A proline wedged between two aspartates, on a loop of the phosphatase NudJ, is the landmark of this site. Around it lie histidines, aromatic side chains and several more acidic residues. Our starting binder is a 66-residue helical miniprotein.

Target sequence: MNEETWAPHVTVAAIVERDGRFLLVEEHTSAGLRLNQPAGHLEAGETLHEAVVRETLEETAHAFTPEALVGVYMTHFGKPGESGATYVRFTYCGSVTVEAQNRALDPDIVRTVWMSVEEMRAASERHRTPLVMRCVDDYLAGKRVPLDFIQTHATAPKAGQGAAPRAGQGAAPRMN

Starting binder: EITLFELKYDSKYKKKFAKEVAKETGVDAKEVFIYLNKMIKENEDIDDDDVEEILKAVRKYFKKQQ

Structure prediction before any mutation:
Amino acid sequence: MNEETWAPHVTVAAIVERDGRFLLVEEHTSAGLRLNQPAGHLEAGETLHEAVVRETLEETAHAFTPEALVGVYMTHFGKPGESGATYVRFTYCGSVTVEAQNRALDPDIVRTVWMSVEEMRAASERHRTPLVMRCVDDYLAGKRVPLDFIQTHATAPKAGQGAAPRAGQGAAPRMN
Amino acid sequence: EITLFELKYDSKYKKKFAKEVAKETGVDAKEVFIYLNKMIKENEDIDDDDVEEILKAVRKYFKKQQ
């Protein structure tokens, strides 16, 4: 009778616009091929900025330079009485340079594509979630938060207390 | 520990599994990922209790192709 500690999924995403087109990935899902920004989970030991740089490299072979935060989006999935999931998505915008290497992309990635807003709207049924277009709309509306709004503090609890910060796991002892 | 919802919705777990199987077998992780999606889609009556058995079956399938 162990009680699992609840925690949300913390994810990052990158908006990259070049010449009126947006960088997207086409990915395999159990529901078929879907379009998304380069995106993925925060991993242990990373800052949010580091996570979005890593995910963009892994999914597109592009080196992403974050310039601003566009928004933070929370999505809850599940019915009452069922195991659900909560996702918190930090969407950045910025620019890329090509890492012209033989870098293998993540196994779920079919290809990268550059799409205009009009093309993205016409393909809305193929978006991974409604947030794909929502994030672009917020970006186009000029929503920008300076990068230093997000702060990473490397303060560790000292030995002898019971709490260590728990990033992305299910346990949350303490030390904030 | 992975719920069926998390397996279906979130590619993180499928990617991690596919990379593990690829390391064990030498098969391309993309091939494992695609096959796992197929197995999930084709098994309409699975639930949380079936997740581990599906993963075991996929791993066994690729190990036999050694």

Every structure and outcome here is computed, and none has been checked by experiment.

The proline is target Pro107, and the binder's second and third helices both rest on it. The first helix reaches across to target His9 and Phe77. Each mutant is made from the current lead and compared with it.

## Mutant 1: Lys8Arg

Binder Lys8, in the first helix, makes a backbone hydrogen bond with target Ser30. With Lys8Arg, the binder's predicted hold tightens, and this becomes the current lead. Arginine keeps the same bond. Elsewhere, binder Lys12 gains a salt bridge to target Glu43 and binder Tyr13 leaves target His9, so the contacts at position 8 itself don't explain the gain.

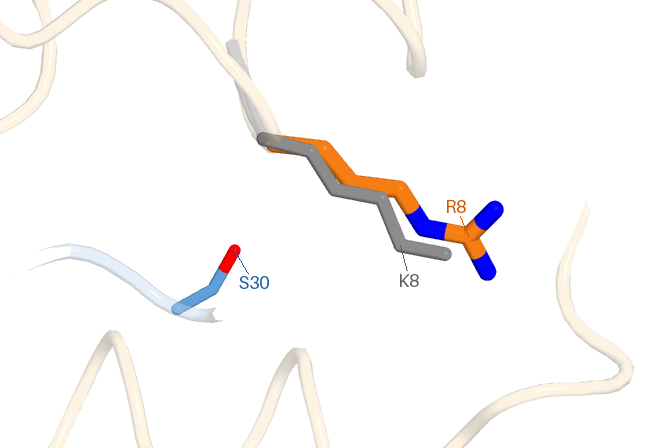
Lys8Arg beside target Ser30, with the old side chain gray, the new one orange and target residues blue. Throughout, dashed lines are the polar contacts of just the one model drawn; the text counts only contacts that most of the models share.

## Mutant 2: Ile54Leu

Binder Ile54 sits in the fourth helix without any lasting target contact. Swapping in Ile54Leu leaves about as good a predicted binder, and the lead stands. The pose shifts, but leucine stays clear of the target too, which probably makes this conservative exchange easy to tolerate.

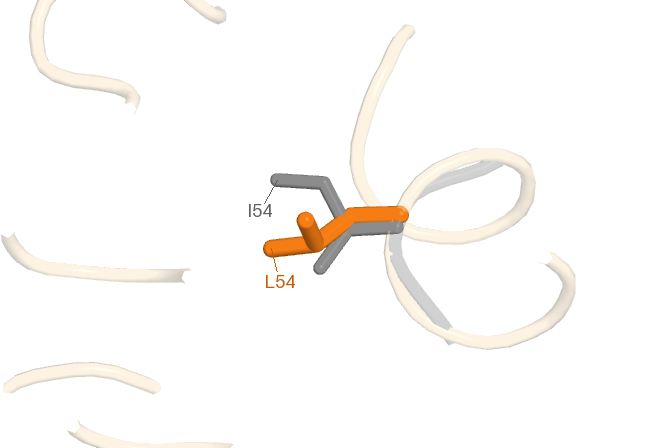
Ile54Leu, with no target residue near enough to draw.

## Mutant 3: Lys19Phe + Ile40Thr + Lys41Leu

Binder Lys19, in the second helix, pairs with target Asp106 and leans on Pro107. In the third helix, binder Ile40 rests against target Ser30, which binder Lys41 only grazes. The predicted effect is unfavorable, and the set is dropped.

Phe19 keeps the proline contact but cannot form the salt bridge. Thr40 hydrogen-bonds to target Ser30, Leu41 stays marginal, and binder Asn37 loses contacts with target His28. Removing a positive charge beside an acidic loop is a plausible cost, though it isn't tested separately.

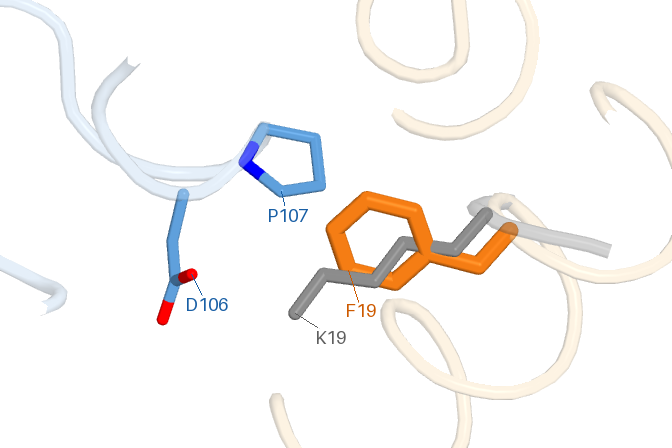
Lys19Phe next to target Asp106 and Pro107.

## Mutant 4: Leu4Lys + Ala22Ser + Asn37Leu

Binder Leu4 and Ala22 have no regular target partners, while Asn37 hydrogen-bonds to target His28 and lies along His28, Thr29 and Ser30. With these three mutations, the modelled grip tightens, and all are carried forward.

Leu37 covers the same stretch without hydrogen bonds, Lys4 brushes target Glu82, and Ser22 stays out of contact. Binder Tyr13 also returns to target His9. Nonpolar packing seems sufficient at position 37, but we can't assign the gain to one mutation.

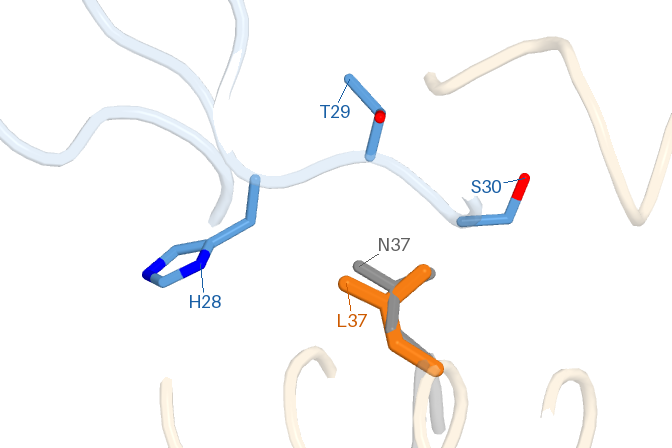
Asn37Leu against target His28, Thr29 and Ser30.

## Mutant 5: Phe5Tyr + Ile34Glu + Asp48Glu

Binder Phe5 nestles against target Phe77, Ala85 and Tyr87. Binder Ile34 contacts target His28, and binder Asp48 just reaches target Ser83. Swapping in this trio gives a weaker predicted binder, so the lead is unchanged.

Tyr5 stays on target Phe77 but moves toward Gly78, Glu82 and Gly84, hydrogen-bonding to the glutamate. Glu48 loses touch with the target. Glu34 still meets target His28, though a charge may suit that packing role poorly.

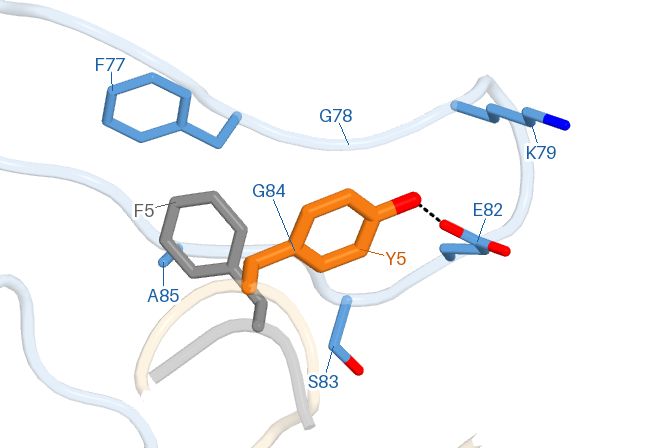
Phe5Tyr among target Phe77, Gly78, Glu82, Gly84 and Ala85.

## Mutant 6: Phe5Tyr

Now the ring that lies on target Phe77, Ala85 and Tyr87 is changed alone. The computed effect is roughly neutral, and the lead keeps Phe5. Tyrosine hydrogen-bonds to target Glu82 and the Lys79 backbone, perhaps just offsetting its lost packing on Ala85 and Tyr87. The previous mutant's decline therefore probably involves Ile34Glu, Asp48Glu or both.

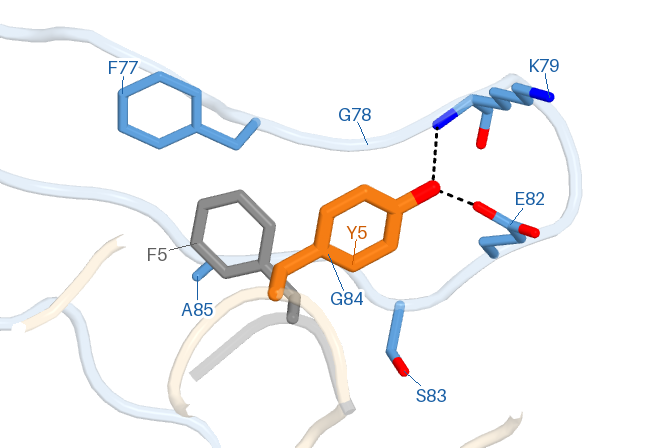
Phe5Tyr near target Phe77, Lys79, Glu82 and Ala85.

## Mutant 7: Lys12Tyr

Binder Lys12, early in the second helix, lies against target His41. With Lys12Tyr, the predicted hold strengthens, and we have a new lead. The tyrosine spans target His41 and Glu43, and binder Asp10 now packs against His41 as well. A flat, rigid ring probably covers this surface better than a flexible lysine.

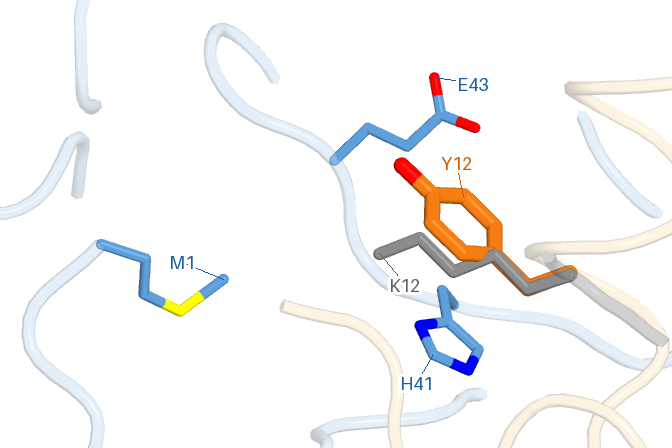
Lys12Tyr beside target His41 and Glu43.

## Mutant 8: Glu1Asp + Phe5Arg + Lys30His

Binder Glu1 grazes target Met1, and binder Phe5 sits on target Phe77, Gly84 and Ala85. Binder Lys30 crosses target Pro107 to hydrogen-bond with the Ile109 backbone. Swapping these in leaves a far weaker predicted binder, and none is kept.

Asp1 makes no lasting contact. Arg5 trades the ring's packing for a salt bridge to target Glu82, while His30 bonds only to the target Pro107 backbone. Two packing contacts go at once, and either could account for much of the loss.

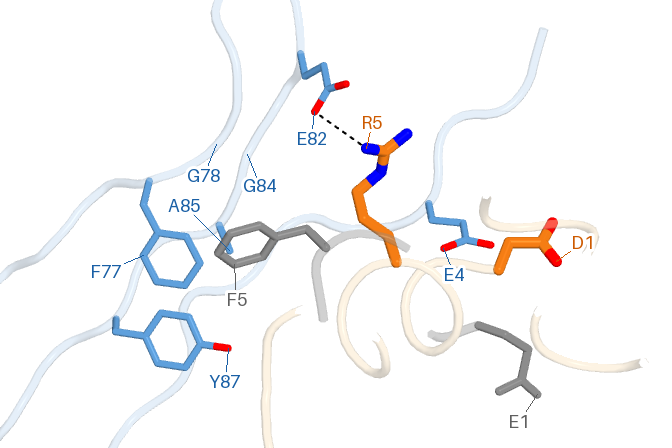
Phe5Arg and Glu1Asp, with target Phe77, Glu82, Gly84 and Ala85.

## Mutant 9: Ser11Glu + Tyr13Lys + Lys15Arg

Binder Ser11 lightly touches target His28, Asp108 and Arg128, and binder Tyr13 rests on target His9. Binder Lys15 runs along the proline loop, forming salt bridges with target Glu55, Glu59 and Asp106. The predicted effect is strongly unfavorable, and the lead stands.

Glu11 pairs with target Arg128 but brings its negative charge close to Asp108. Lys13 leaves target His9, and Arg15 adds a bridge to target Asp108. The pose shifts, pulling binder Phe5 and Glu6 off their partners. The extra salt bridges apparently cannot make up for the disturbed fit.

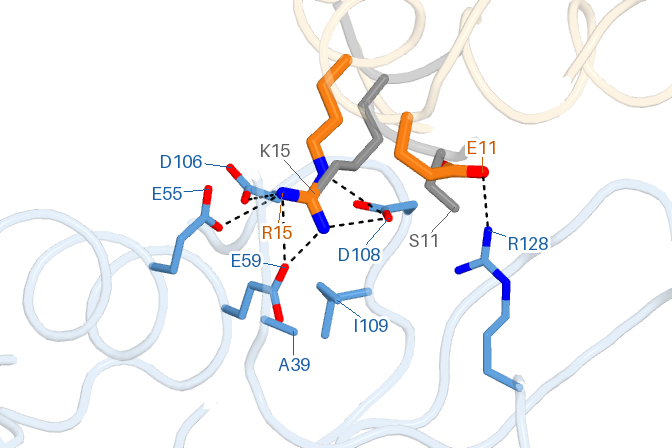
Lys15Arg and Ser11Glu among target Glu55, Glu59, Asp106, Asp108 and Arg128.

## Mutant 10: Tyr13Trp

Here only the binder ring on target His9 changes. With Tyr13Trp, the modelled hold loosens, so tyrosine stays. Tryptophan finds no stable target contact, and binder Asp10 loses its packing on target His41. The larger ring may be unable to settle where tyrosine does.

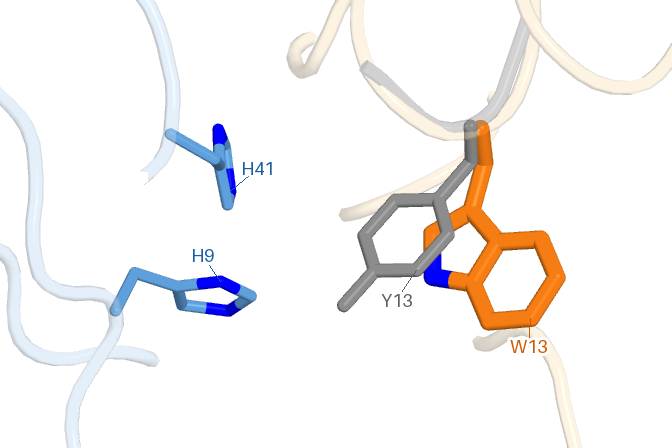
Tyr13Trp near target His9 and His41.

## Mutant 11: Glu1Gln + Asp10Tyr + Leu37Phe

Binder Glu1 skims target Met1, and binder Leu37 covers target His28 through Ser30. Binder Asp10, in the turn after the first helix, hydrogen-bonds to target His41 and Tyr87. Swapping in all three gives a much poorer predicted binder, which is set aside.

The complex can no longer be modelled reliably, so there are no new contacts to read. Replacing a small, doubly bonded aspartate with a bulky ring is my main suspicion, but the other mutations may contribute.

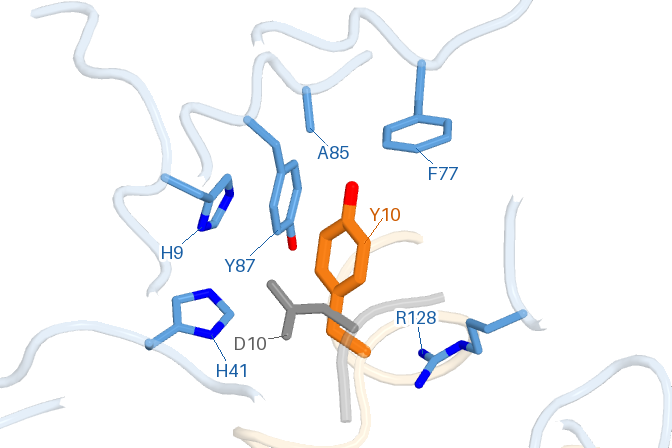
Asp10Tyr with target His9, His41, Tyr87 and Arg128.

## Mutant 12: Tyr12Phe

Binder Tyr12 lies across target His41 and Glu43. Removing its hydroxyl is predicted to be about neutral, and the lead retains tyrosine. Phenylalanine touches the same two residues, suggesting that the ring supplies the benefit here.

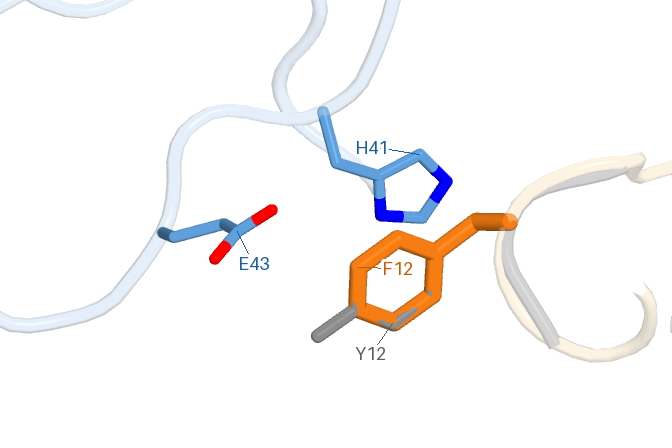
Tyr12Phe against target His41 and Glu43.

## Mutant 13: Lys30Leu

Binder Lys30, in the third helix, rests on target Pro107 and bonds to the Ile109 backbone. With Lys30Leu, the predicted hold loosens sharply, and lysine stays.

Leucine only grazes target His28 and Pro107, and binder Lys15 and Phe33 also slip off the proline. Lysine probably works by combining a long aliphatic stem with a hydrogen-bonding tip. Neither leucine nor the earlier histidine reproduces that reach.

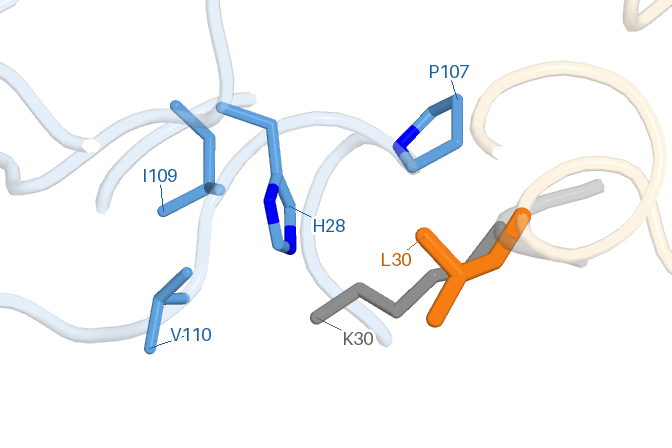
Lys30Leu near target His28, Pro107 and Ile109.

## Mutant 14: Glu6Ala + Lys15Arg + Leu37Phe

Binder Glu6 hydrogen-bonds to target His9, binder Lys15 engages the acidic cluster, and binder Leu37 lies on target His28 through Ser30. Swapping in this set leaves a far weaker predicted binder, and it is discarded.

Ala6 loses target His9, and Phe37 loses target His28. Arg15 again adds a bridge to target Asp108, though it no longer packs there. Both mutants carrying Arg15 fare badly, but each has other plausible causes.

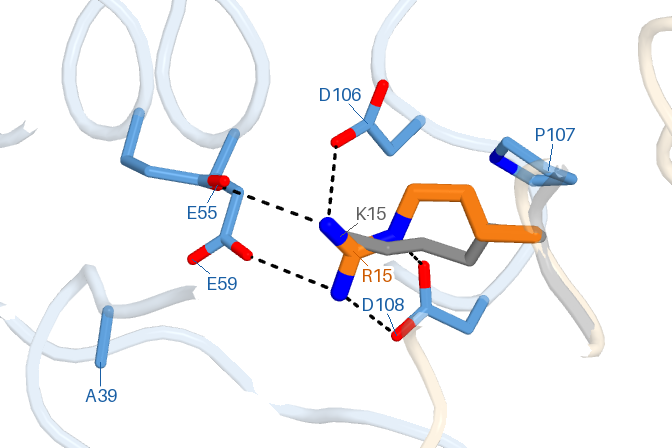
Lys15Arg among target Glu55, Glu59, Asp106, Pro107 and Asp108.

## Mutant 15: Tyr9Glu + Ile34Leu + Glu53Asp + Ile54Leu

Binder Tyr9 makes a backbone hydrogen bond with target Arg128, and binder Ile34 touches target His28. Binder Glu53 and Ile54 lie outside the interface. The computed effect is favorable, and all four enter the lead.

Glu9 and Leu34 preserve the old contacts, while Asp53 and Leu54 stay clear of the target. Binder Arg8 gains a salt bridge to target Glu82, and binder Lys19 leaves target Pro107. The new bridge may help, but no single mutation can be credited.

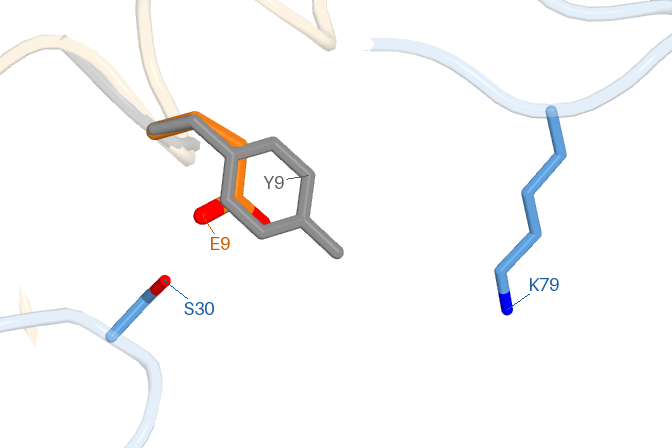
Tyr9Glu with target Ser30 and Lys79.

## Mutant 16: Glu1Gly + Glu9Asn + Tyr13Pro + Asp28Pro

Binder Glu1 and Asp28 are loop residues with no settled target contact. Binder Glu9 has the backbone bond to target Arg128, and binder Tyr13 sits on target His9. With these four mutations, the predicted hold weakens greatly, and the lead stands.

Gly1, Pro13 and Pro28 make no lasting contact, and Asn9 just brushes target Tyr87. Binder Glu6, Arg8 and Asp10 lose their bonds to target His9, Glu82 and His41, respectively. Proline lacks an amide hydrogen and may distort the second helix, though that isn't isolated here.

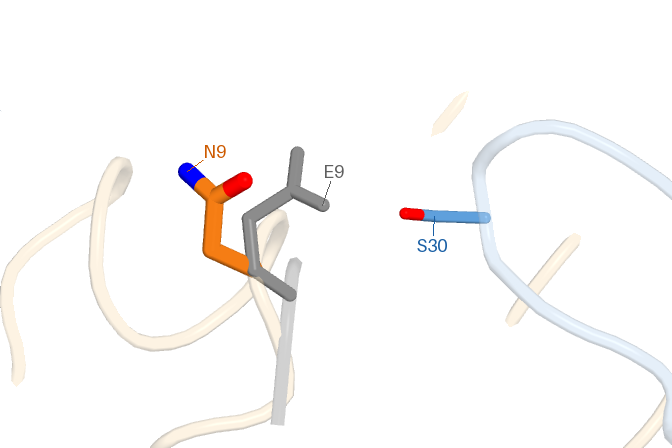
Glu9Asn near target Ser30.

## What the target asks of a binder

The best design is mutant 15, predicted to bind far better than the start, with a confidently modelled interface. It carries Leu4Lys + Lys8Arg + Tyr9Glu + Lys12Tyr + Ala22Ser + Ile34Leu + Asn37Leu + Glu53Asp + Ile54Leu.

Final binder: EITKFELREDSYYKKKFAKEVSKETGVDAKEVFLYLLKMIKENEDIDDDDVEDLLKAVRKYFKKQQ

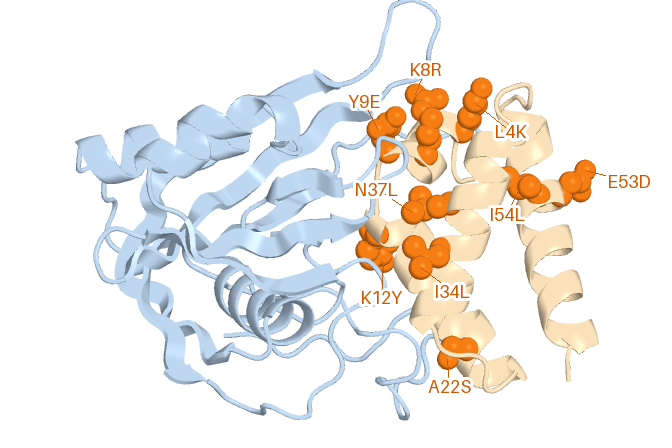
The final complex, with the target pale blue, the binder pale orange and the side chains that differ from the start as orange spheres.

At the target's proline loop, the predictions favor binder Lys30 reaching over Pro107 to the Ile109 backbone, with binder Ala29 and Phe33 alongside. Binder Lys15 and Lys19 supply positive charge for the nearby target acids.

They also favor rings of moderate size: phenylalanine or tyrosine at binder position 5 for target Phe77, either ring at 12 for target His41 and Glu43, and tyrosine at 13 for target His9. Binder Glu6 and Asp10 provide hydrogen bonds to target His9, His41 and Tyr87. Arginine is preferred at binder position 8, and aliphatic side chains suit 34 and 37, against target His28.

The clearest things to avoid are leucine at binder position 30 and tryptophan at 13. Evidence from combined mutations also argues against bulk at 10 or 37, charge at 5 or 34, an acid near target Asp108, and proline in the second helix. In these models, an added salt bridge is no substitute for packing that already fits.